The target is 8-oxo-dGTP diphosphatase from Legionella.

Target sequence: MGQKGTKNIRVVRPENIEDRPQLTSCIILTFDKRILLQKRPDTWRTYPGYVCCFGGHVEKGELPLNAIRRELQEELGANAAATDLIQLSRYSESITHFKEIIHGFFWHDKYNTITGCYEGEAYYLNHISELNNVPLVMDDVPWLIECSGEKGLLPDNVS

Starting minibinder: MDEKIKEMIDNMTKKQIVKFIYDKVGEYYKLKDKAEKGRATDEEEKMYEIADEAFDYMVERLDA

Predicted starting complex, target first:
Amino acid sequence: MGQKGTKNIRVVRPENIEDRPQLTSCIILTFDKRILLQKRPDTWRTYPGYVCCFGGHVEKGELPLNAIRRELQEELGANAAATDLIQLSRYSESITHFKEIIHGFFWHDKYNTITGCYEGEAYYLNHISELNNVPLVMDDVPWLIECSGEKGLLPDNVS
Amino acid sequence: MDEKIKEMIDNMTKKQIVKFIYDKVGEYYKLKDKAEKGRATDEEEKMYEIADEAFDYMVERLDA
Repeated sequence: MGQKGTKNIRVVRPENIEDRPQLTSCIILTFDKRILLQKRPDTWRTYPGYVCCFGGHVEKGELPLNAIRRELQEELGANAAATDLIQLSRYSESITHFKEIIHGFFWHDKYNTITGCYEGEAYYLNHISELNNVPLVMDDVPWLIECSGEKGLLPDNVS
Repeated sequence: MDEKIKEMIDNMTKKQIVKFIYDKVGEYYKLKDKAEKGRATDEEEKMYEIADEAFDYMVERLDA
């Protein structure tokens, strides 16, 4: 049996293709083993101050794996090797009426390649329980953290 | 949603919808990014809202 979704998360098997808009989303474990999320600046029009994963859309002709590597480089200056990215889930969310396929990944920055935060603001979790006090844009943060935990990817200090 | 846009989508086949999404999704995400970050003009905001509803409807058509 595969992993089931939630009422707001629909797990999908990607079909042929390009018949849906596609996004990437990534749970990041930093070199010093904190979970790194994106906090939306107060100057943004939608969901200012809310927290989400780093990621972005998959471009025409681009593989999701290459899209997340590109987005991590653009947003964090990060150098994420393809072999260090782990696919967690393919899903859609109710907040966008399930119209997009989201490719969720886990990445541990083992070599401390992140140079900054160039989109939004960095938001660090020392422990997953801190999510209880964080306004979230979408349910993908808790969903992908759960997926990461089920795969044994989260160190004891955060879980 | 605008009735003319709905009628246009209703007259498309699923194959035509898939091609339209493939051809236009890049422009959609550029508009969405501008709108979400408060960098869109009033015109671009309206274009984004129209596109967002249209994409929602097109996906509903694909799932029908």

Every structure and binding effect here is a computational prediction, and none comes from an experiment.

Problem: Say whether tyrosine in place of the binder's Leu62 is predicted to hurt or help binding.

Solution: It hurts badly. Leu62, on helix 3, rests against the target's loop residues Asp19 and Arg20. With tyrosine, the binder has no reliable placement, perhaps because a rigid ring fits poorly there. The starting design remains the parent, the best design so far and the base for the next mutant.

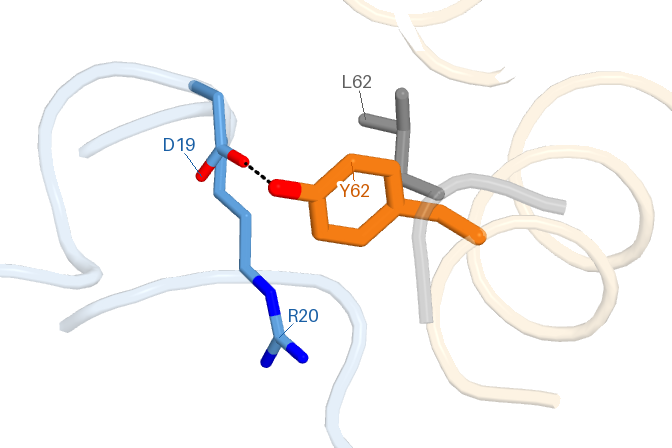
Tyrosine in place of Leu62 near target Asp19 and Arg20, with the old side chain gray, the new one orange and target residues blue. These views use one predicted model apiece and draw its polar contacts as dashes; only those that persist from model to model count as bonds in the text.

Problem: If asparagine were put in place of Tyr28 and tyrosine in place of Asp52, would predicted binding suffer?

Solution: Yes, severely, and the mutant is dropped. In the parent, Tyr28 on helix 2 grazes the target's Lys99 and Glu100, while Asp52 on helix 3 forms a salt bridge with that lysine. The mutant finds no dependable pose. Losing the charge pair is a plausible cause, but either mutation could be responsible.

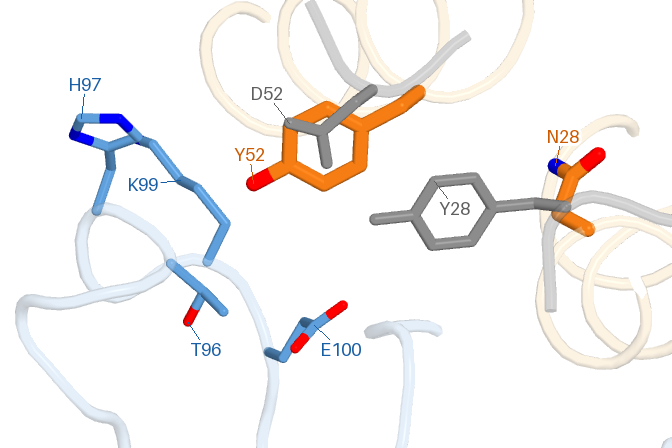
Asparagine in place of Tyr28 and tyrosine in place of Asp52, with target Thr96, His97, Lys99 and Glu100.

Problem: Does arginine in place of Glu36, with glutamate in place of Asp52, improve modelled binding?

Solution: No, it is a large regression, and the parent stays. Glu36, on helix 2, makes backbone-to-backbone hydrogen bonds with the target's Arg45 and Thr46 and leans on the threonine. The mutant cannot be placed with confidence. Arginine may be unwelcome near the target's positive Arg45, or the longer acid at 52 may suit the target's Lys99 less well.

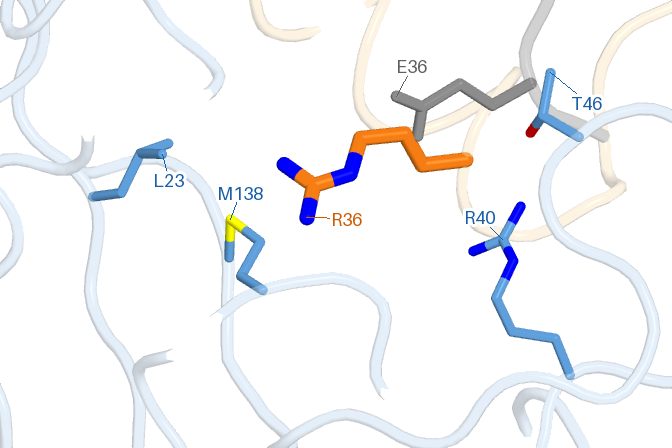
Arginine in place of Glu36, with target Leu23, Arg40, Thr46 and Met138.

Problem: With proline in place of Glu36 and valine in place of Lys37, is the binder predicted to be stronger or weaker than the parent?

Solution: Much weaker, with no trustworthy pose, so neither mutation is kept. Proline lacks an amide hydrogen and could distort the backbone that pairs with the target's loop. Lys37, also on helix 2, lies against the target's Trp44 and forms a salt bridge with Glu119, a job for which valine has neither reach nor charge.

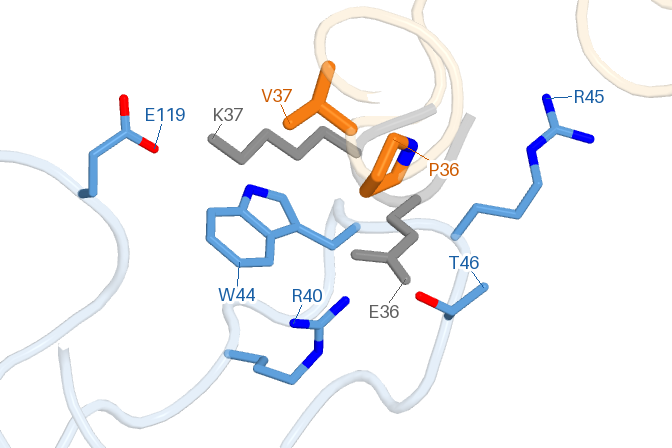
Proline in place of Glu36 and valine in place of Lys37, overlaid on the parent's pose, with target Arg40, Trp44, Arg45, Thr46 and Glu119.

Problem: Choose one label for the predicted effect of tryptophan in place of Phe55: beneficial, detrimental or neutral.

Solution: Strongly detrimental. Phe55, on helix 3, presses against the target's Pro21 and Lys99, whose ring and long carbon chain both offer nonpolar surface. Tryptophan leaves the binding pose uncertain, suggesting that its double ring is too bulky. Phenylalanine stays.

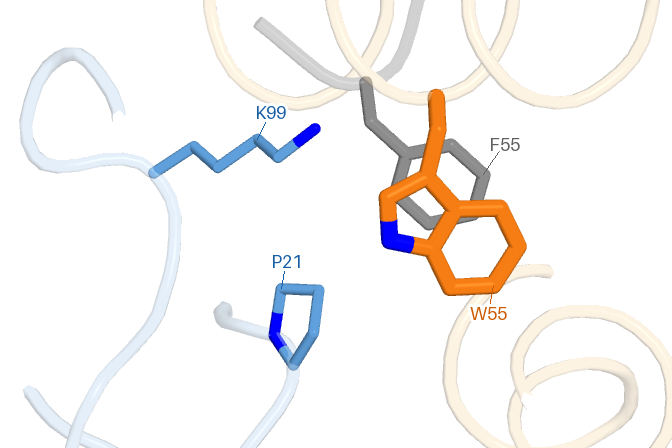
Tryptophan in place of Phe55, with target Pro21 and Lys99.

Problem: Suppose tyrosine were introduced in place of Phe55. What would happen to modelled binding?

Solution: It would probably weaken. Tyrosine still touches the target's Pro21 and Lys99, but farther along the helix the binder's Leu62 loses its hold on target Asp19 and Arg20. Even an added hydroxyl seems enough to shift the fit, and the parent is unchanged.

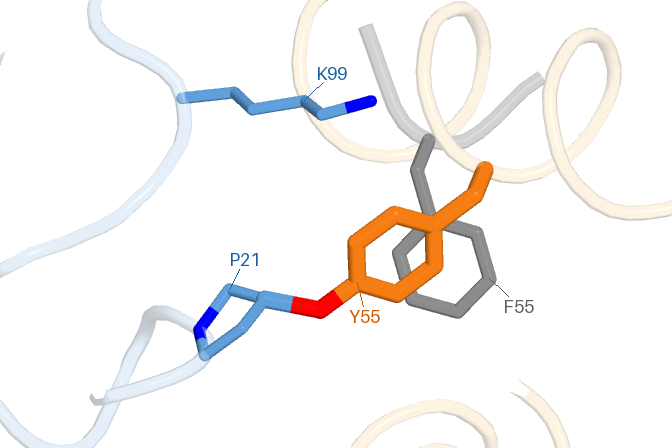
Tyrosine in place of Phe55, with target Pro21 and Lys99.

Problem: Say whether glutamine in place of Glu36, together with aspartate in place of Glu45, hurts or helps predicted binding.

Solution: It helps, and this mutant becomes the parent. Gln36 preserves the backbone hydrogen bonds to the target's Arg45 and Thr46, along with the packing on Thr46, so a negative charge appears dispensable here. On helix 3, the binder's Asp45 keeps the salt bridge to the target's Arg45 but no longer packs against it. These contacts do not explain the gain, and neither mutation can be credited alone.

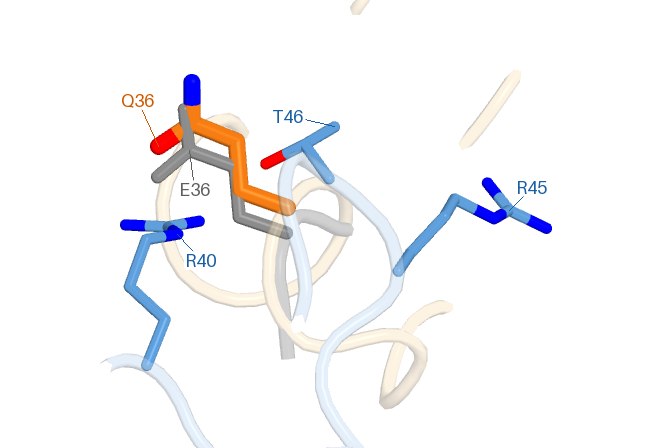
Glutamine in place of Glu36, with target Arg40, Arg45 and Thr46.

Problem: If phenylalanine were put in place of Tyr29, would computed binding suffer?

Solution: No, it would actually improve, and Phe29 is carried forward. Tyr29, on helix 2, sits against the target's Pro21, Leu23, His57 and Glu100 and hydrogen-bonds to the glutamate. Phenylalanine gives up Glu100, keeps the others and adds Gln22.

The binder's neighboring Tyr28 now supplies the hydrogen bond to Glu100 and reaches the target's Pro21, while the binder's Ile21 slips off that proline. Removing the hydroxyl may let the ring settle against the target's strands while its neighbor does the polar work.

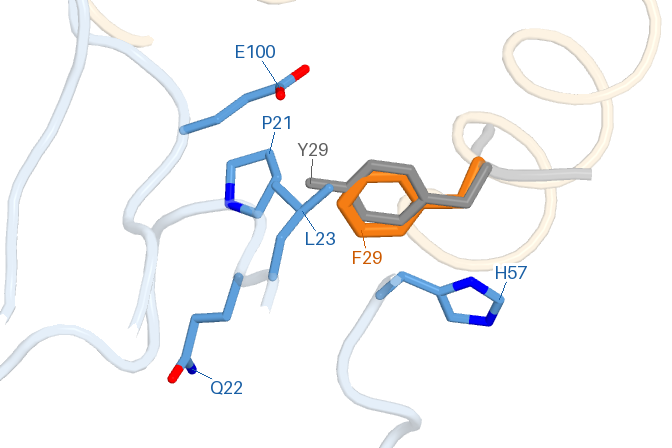
Phenylalanine in place of Tyr29, with target Pro21, Gln22, Leu23, His57 and Glu100.

Problem: Does glutamine in place of Asp56 represent an improvement in predicted binding?

Solution: No, it is a steep regression and is discarded. Asp56, on helix 3, hydrogen-bonds to the target's His97, forms a salt bridge with Lys99 and nestles against both. With the longer, neutral glutamine, no convincing pose emerges. The short acid's charge, its geometry or both seem important to this loop.

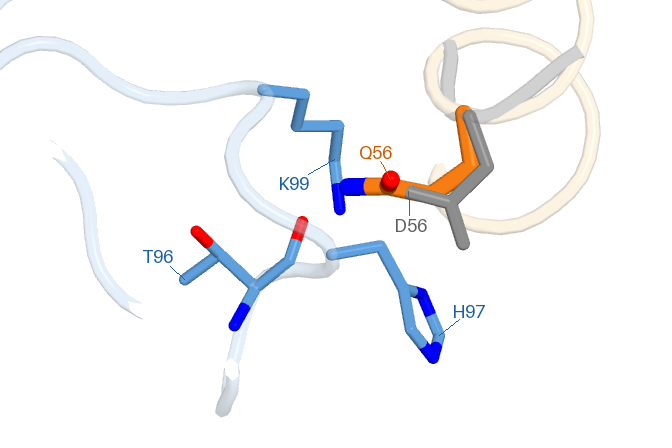
Glutamine in place of Asp56, overlaid on the parent's pose, with target Thr96, His97 and Lys99.

Problem: Is a mutant with serine in place of Val25 and asparagine in place of Arg39 expected to bind more strongly or more weakly than the parent?

Solution: More strongly, and it becomes the new parent. On helix 2, Ser25 touches the target's Pro21 just as valine does. The loop residue Arg39 only brushes the target's Trp44, and Asn39 has no lasting contact.

Elsewhere, the binder's Ile21 returns to target Pro21, its Asp23 pairs with target Lys60, and its Tyr28 packs against target Glu100. The binder's Asp33 also no longer sits close to the like-charged target Glu119. A smaller residue at 25 may let the helix seat better, though the two mutations' effects cannot be separated.

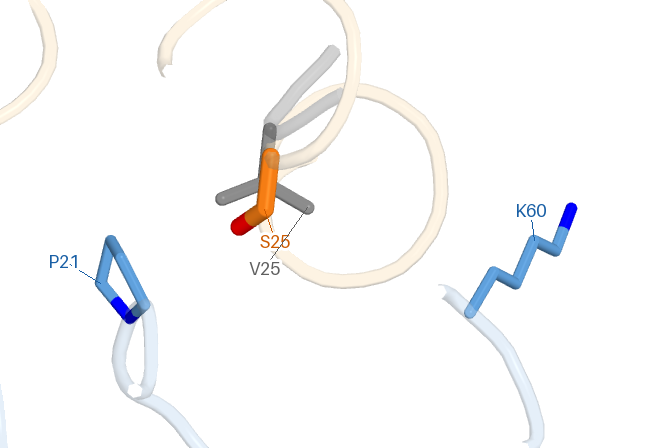
Serine in place of Val25, with target Pro21 and Lys60.

Problem: Label the predicted effect of aspartate in place of Ser25, with glutamate in place of Asp52, as beneficial, detrimental or neutral.

Solution: Heavily detrimental, so both are dropped. Asp25 still meets the target's Pro21, and Glu52 still bridges to its Lys99. However, the binder's Tyr28 stops packing against target Pro21, Lys99 and Glu100, although its Phe29 picks up Glu100. A charge beside the nonpolar proline may be costly, but Glu52 appears in an earlier losing pair too and could share the blame.

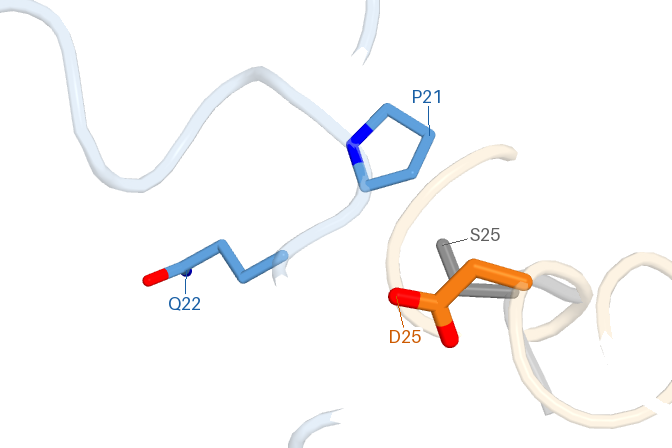
Aspartate in place of Ser25, with target Pro21 and Gln22.

Problem: Suppose the binder had phenylalanine in place of Tyr28 and methionine in place of Phe29. What would happen to predicted binding?

Solution: It would likely weaken, so the parent stands. Phe28 stays on the target's Pro21 and Lys99 but loses Glu100, having no hydroxyl to offer it. Met29 keeps target Pro21, Leu23 and His57 and trades Gln22 for Glu100. The binder's Ile21 moves from target Pro21 to Asp19, and its Asp52 ends up near the similarly negative Glu100. The missing hydrogen bond, that repulsion and the loss of a flat ring at 29 could each contribute.

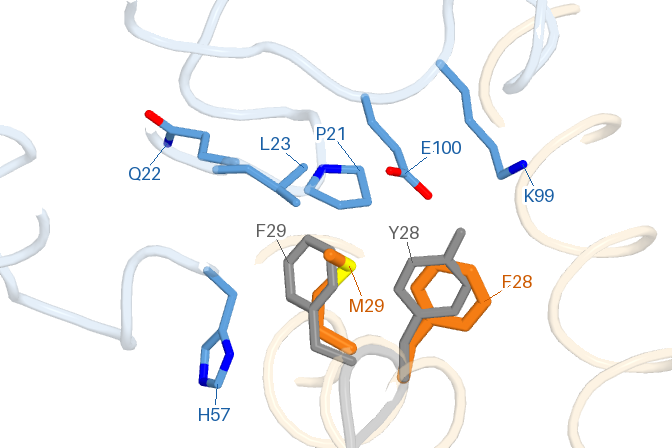
Phenylalanine in place of Tyr28 and methionine in place of Phe29, with target Pro21, Gln22, Leu23, His57, Lys99 and Glu100.

Problem: Say whether phenylalanine in place of Gly38 hurts or helps binding in the model.

Solution: It hurts, and glycine stays. Either residue at this loop position only skims the target's Arg45, and the binder's Ile21 gains a contact with target Asp19. The contacts leave the decline unexplained, though the loop may need a backbone shape that glycine adopts most easily.

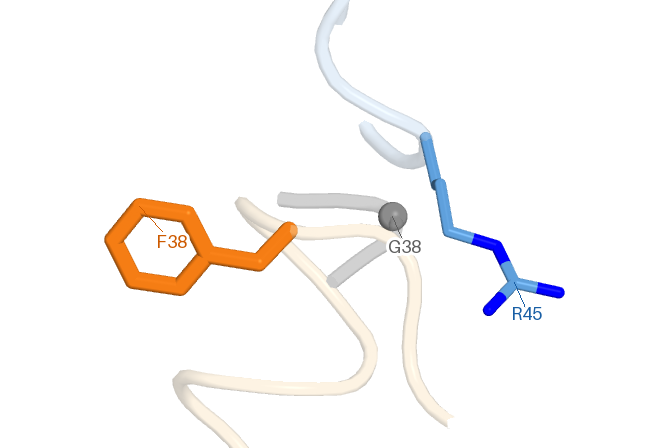
Phenylalanine in place of Gly38, with target Arg45.

Problem: If isoleucine were put in place of Tyr28 and glutamine in place of Phe29, would predicted binding suffer?

Solution: Yes, greatly, and the mutant is set aside. Together, the parent's rings cover the target's Pro21, Gln22, Leu23, His57, Lys99 and Glu100. Without them, the binder has no well-defined position. A branched aliphatic residue and a polar amide presumably cannot replace that broad surface or the tyrosine's hydrogen bond.

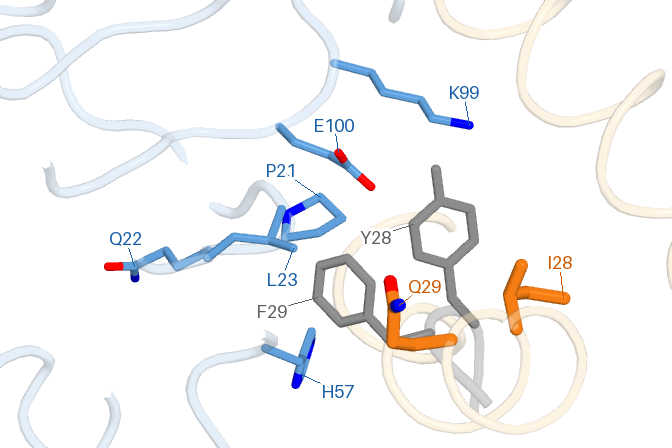
Isoleucine in place of Tyr28 and glutamine in place of Phe29, with target Pro21, Gln22, Leu23, His57, Lys99 and Glu100.

Problem: Does valine in place of Phe29, with phenylalanine in place of Leu62, improve computed binding?

Solution: No, it is a major regression, and neither is kept. Val29 reaches only the target's His57, letting go of Pro21, Gln22 and Leu23. Phe62 leaves target Asp19 and Arg20 for Glu18, and the binder's Ile21 comes off target Pro21. A new hydrogen bond from the binder's Gln36 to target Thr46 does not make up the difference. Valine looks too small, while the ring at 62 may fit poorly, as tyrosine seems to.

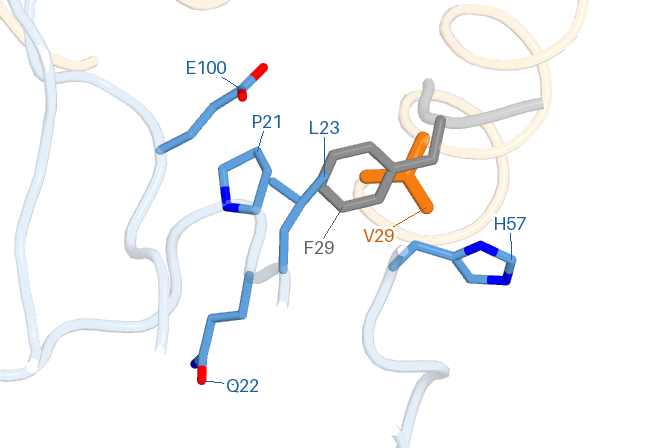
Valine in place of Phe29, with target Pro21, Gln22, Leu23, His57 and Glu100.

Problem: With glutamate in place of Phe55, is the binder predicted to be stronger or weaker than the parent?

Solution: Far weaker, so Phe55 stays. Glutamate might seem a natural partner for the target's Lys99, yet it forms no salt bridge and touches only Pro21. The binder's Ser25 loses that proline, and its Tyr28 loses both the proline and the lysine. Backbone hydrogen bonds appear from binder Ala35 to target Arg45 and from binder Asp52 to target Lys99, but they fall short. The phenyl ring apparently supports the packing around it.

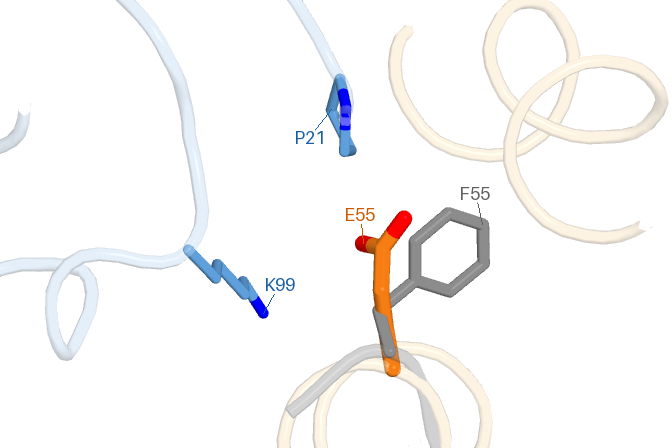
Glutamate in place of Phe55, with target Pro21 and Lys99.

Problem: Choose a label for the predicted effect of threonine in place of Gln36 with isoleucine in place of Asp52: beneficial, detrimental or neutral.

Solution: Sharply detrimental, and the parent is retained. Thr36 keeps the backbone pairing with the target's Arg45 and picks up Trp44. It hydrogen-bonds to Thr46 but loses the backbone pairing and packing there. Ile52 makes only glancing contact with the target's Lys99, while the binder's Ile21 adds target Asp19. The lost salt bridge at 52 is a likely cost, although the altered grip at 36 may matter too.

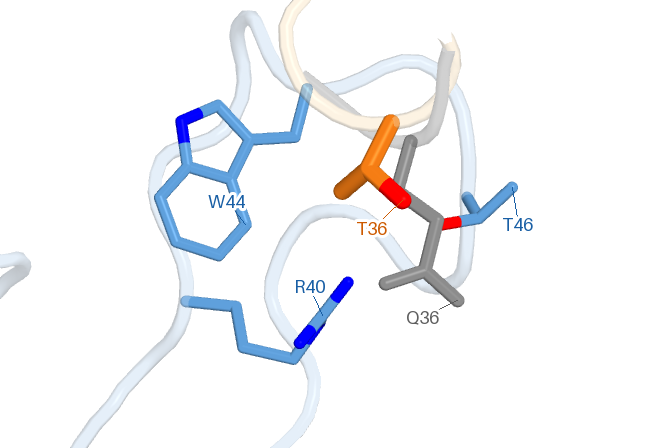
Threonine in place of Gln36, with target Arg40, Trp44 and Thr46.

The best design overall has serine in place of Val25, phenylalanine in place of Tyr29, glutamine in place of Glu36, asparagine in place of Arg39 and aspartate in place of Glu45. It is predicted to bind far better than the starting design, with a confidently modelled interface.

Final sequence: MDEKIKEMIDNMTKKQIVKFIYDKSGEYFKLKDKAQKGNATDEEDKMYEIADEAFDYMVERLDA

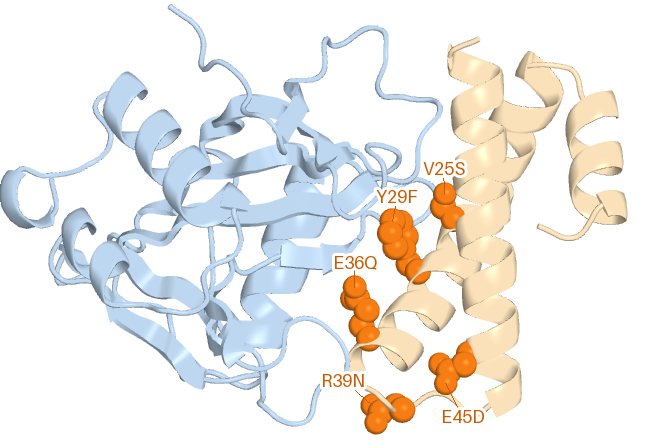
The final complex, with the target pale blue, the binder pale orange and side chains that differ from the start as orange spheres.

For this target, the predictions favor closely fitted rings around its Pro21. That means phenylalanine at binder position 29, against the target's strands, phenylalanine at 55, against its Lys99, and tyrosine at 28 to hydrogen-bond with its Glu100. A small, uncharged residue at 25 and leucine at 62 complete the packing.

Around this core, they favor complementary charges: binder Asp56 for target His97 and Lys99, Asp52 for Lys99, Asp45 for Arg45, and Lys37 for Glu119. Gln36 suits the backbone pairing with the target's Arg45 and Thr46. The final model also has untested salt bridges from binder Asp23, Lys32 and Asp63 to target Lys60, Glu100 and Arg20, respectively.

Single mutations argue against larger or more polar residues at binder position 55, tyrosine at 62, glutamine at 56 and phenylalanine at 38. With less certainty, because they were tested only in pairs, the predictions also discourage removing the rings at 28 and 29, putting an acid at 25, replacing Lys37 or Asp52, and using arginine, proline or threonine at 36.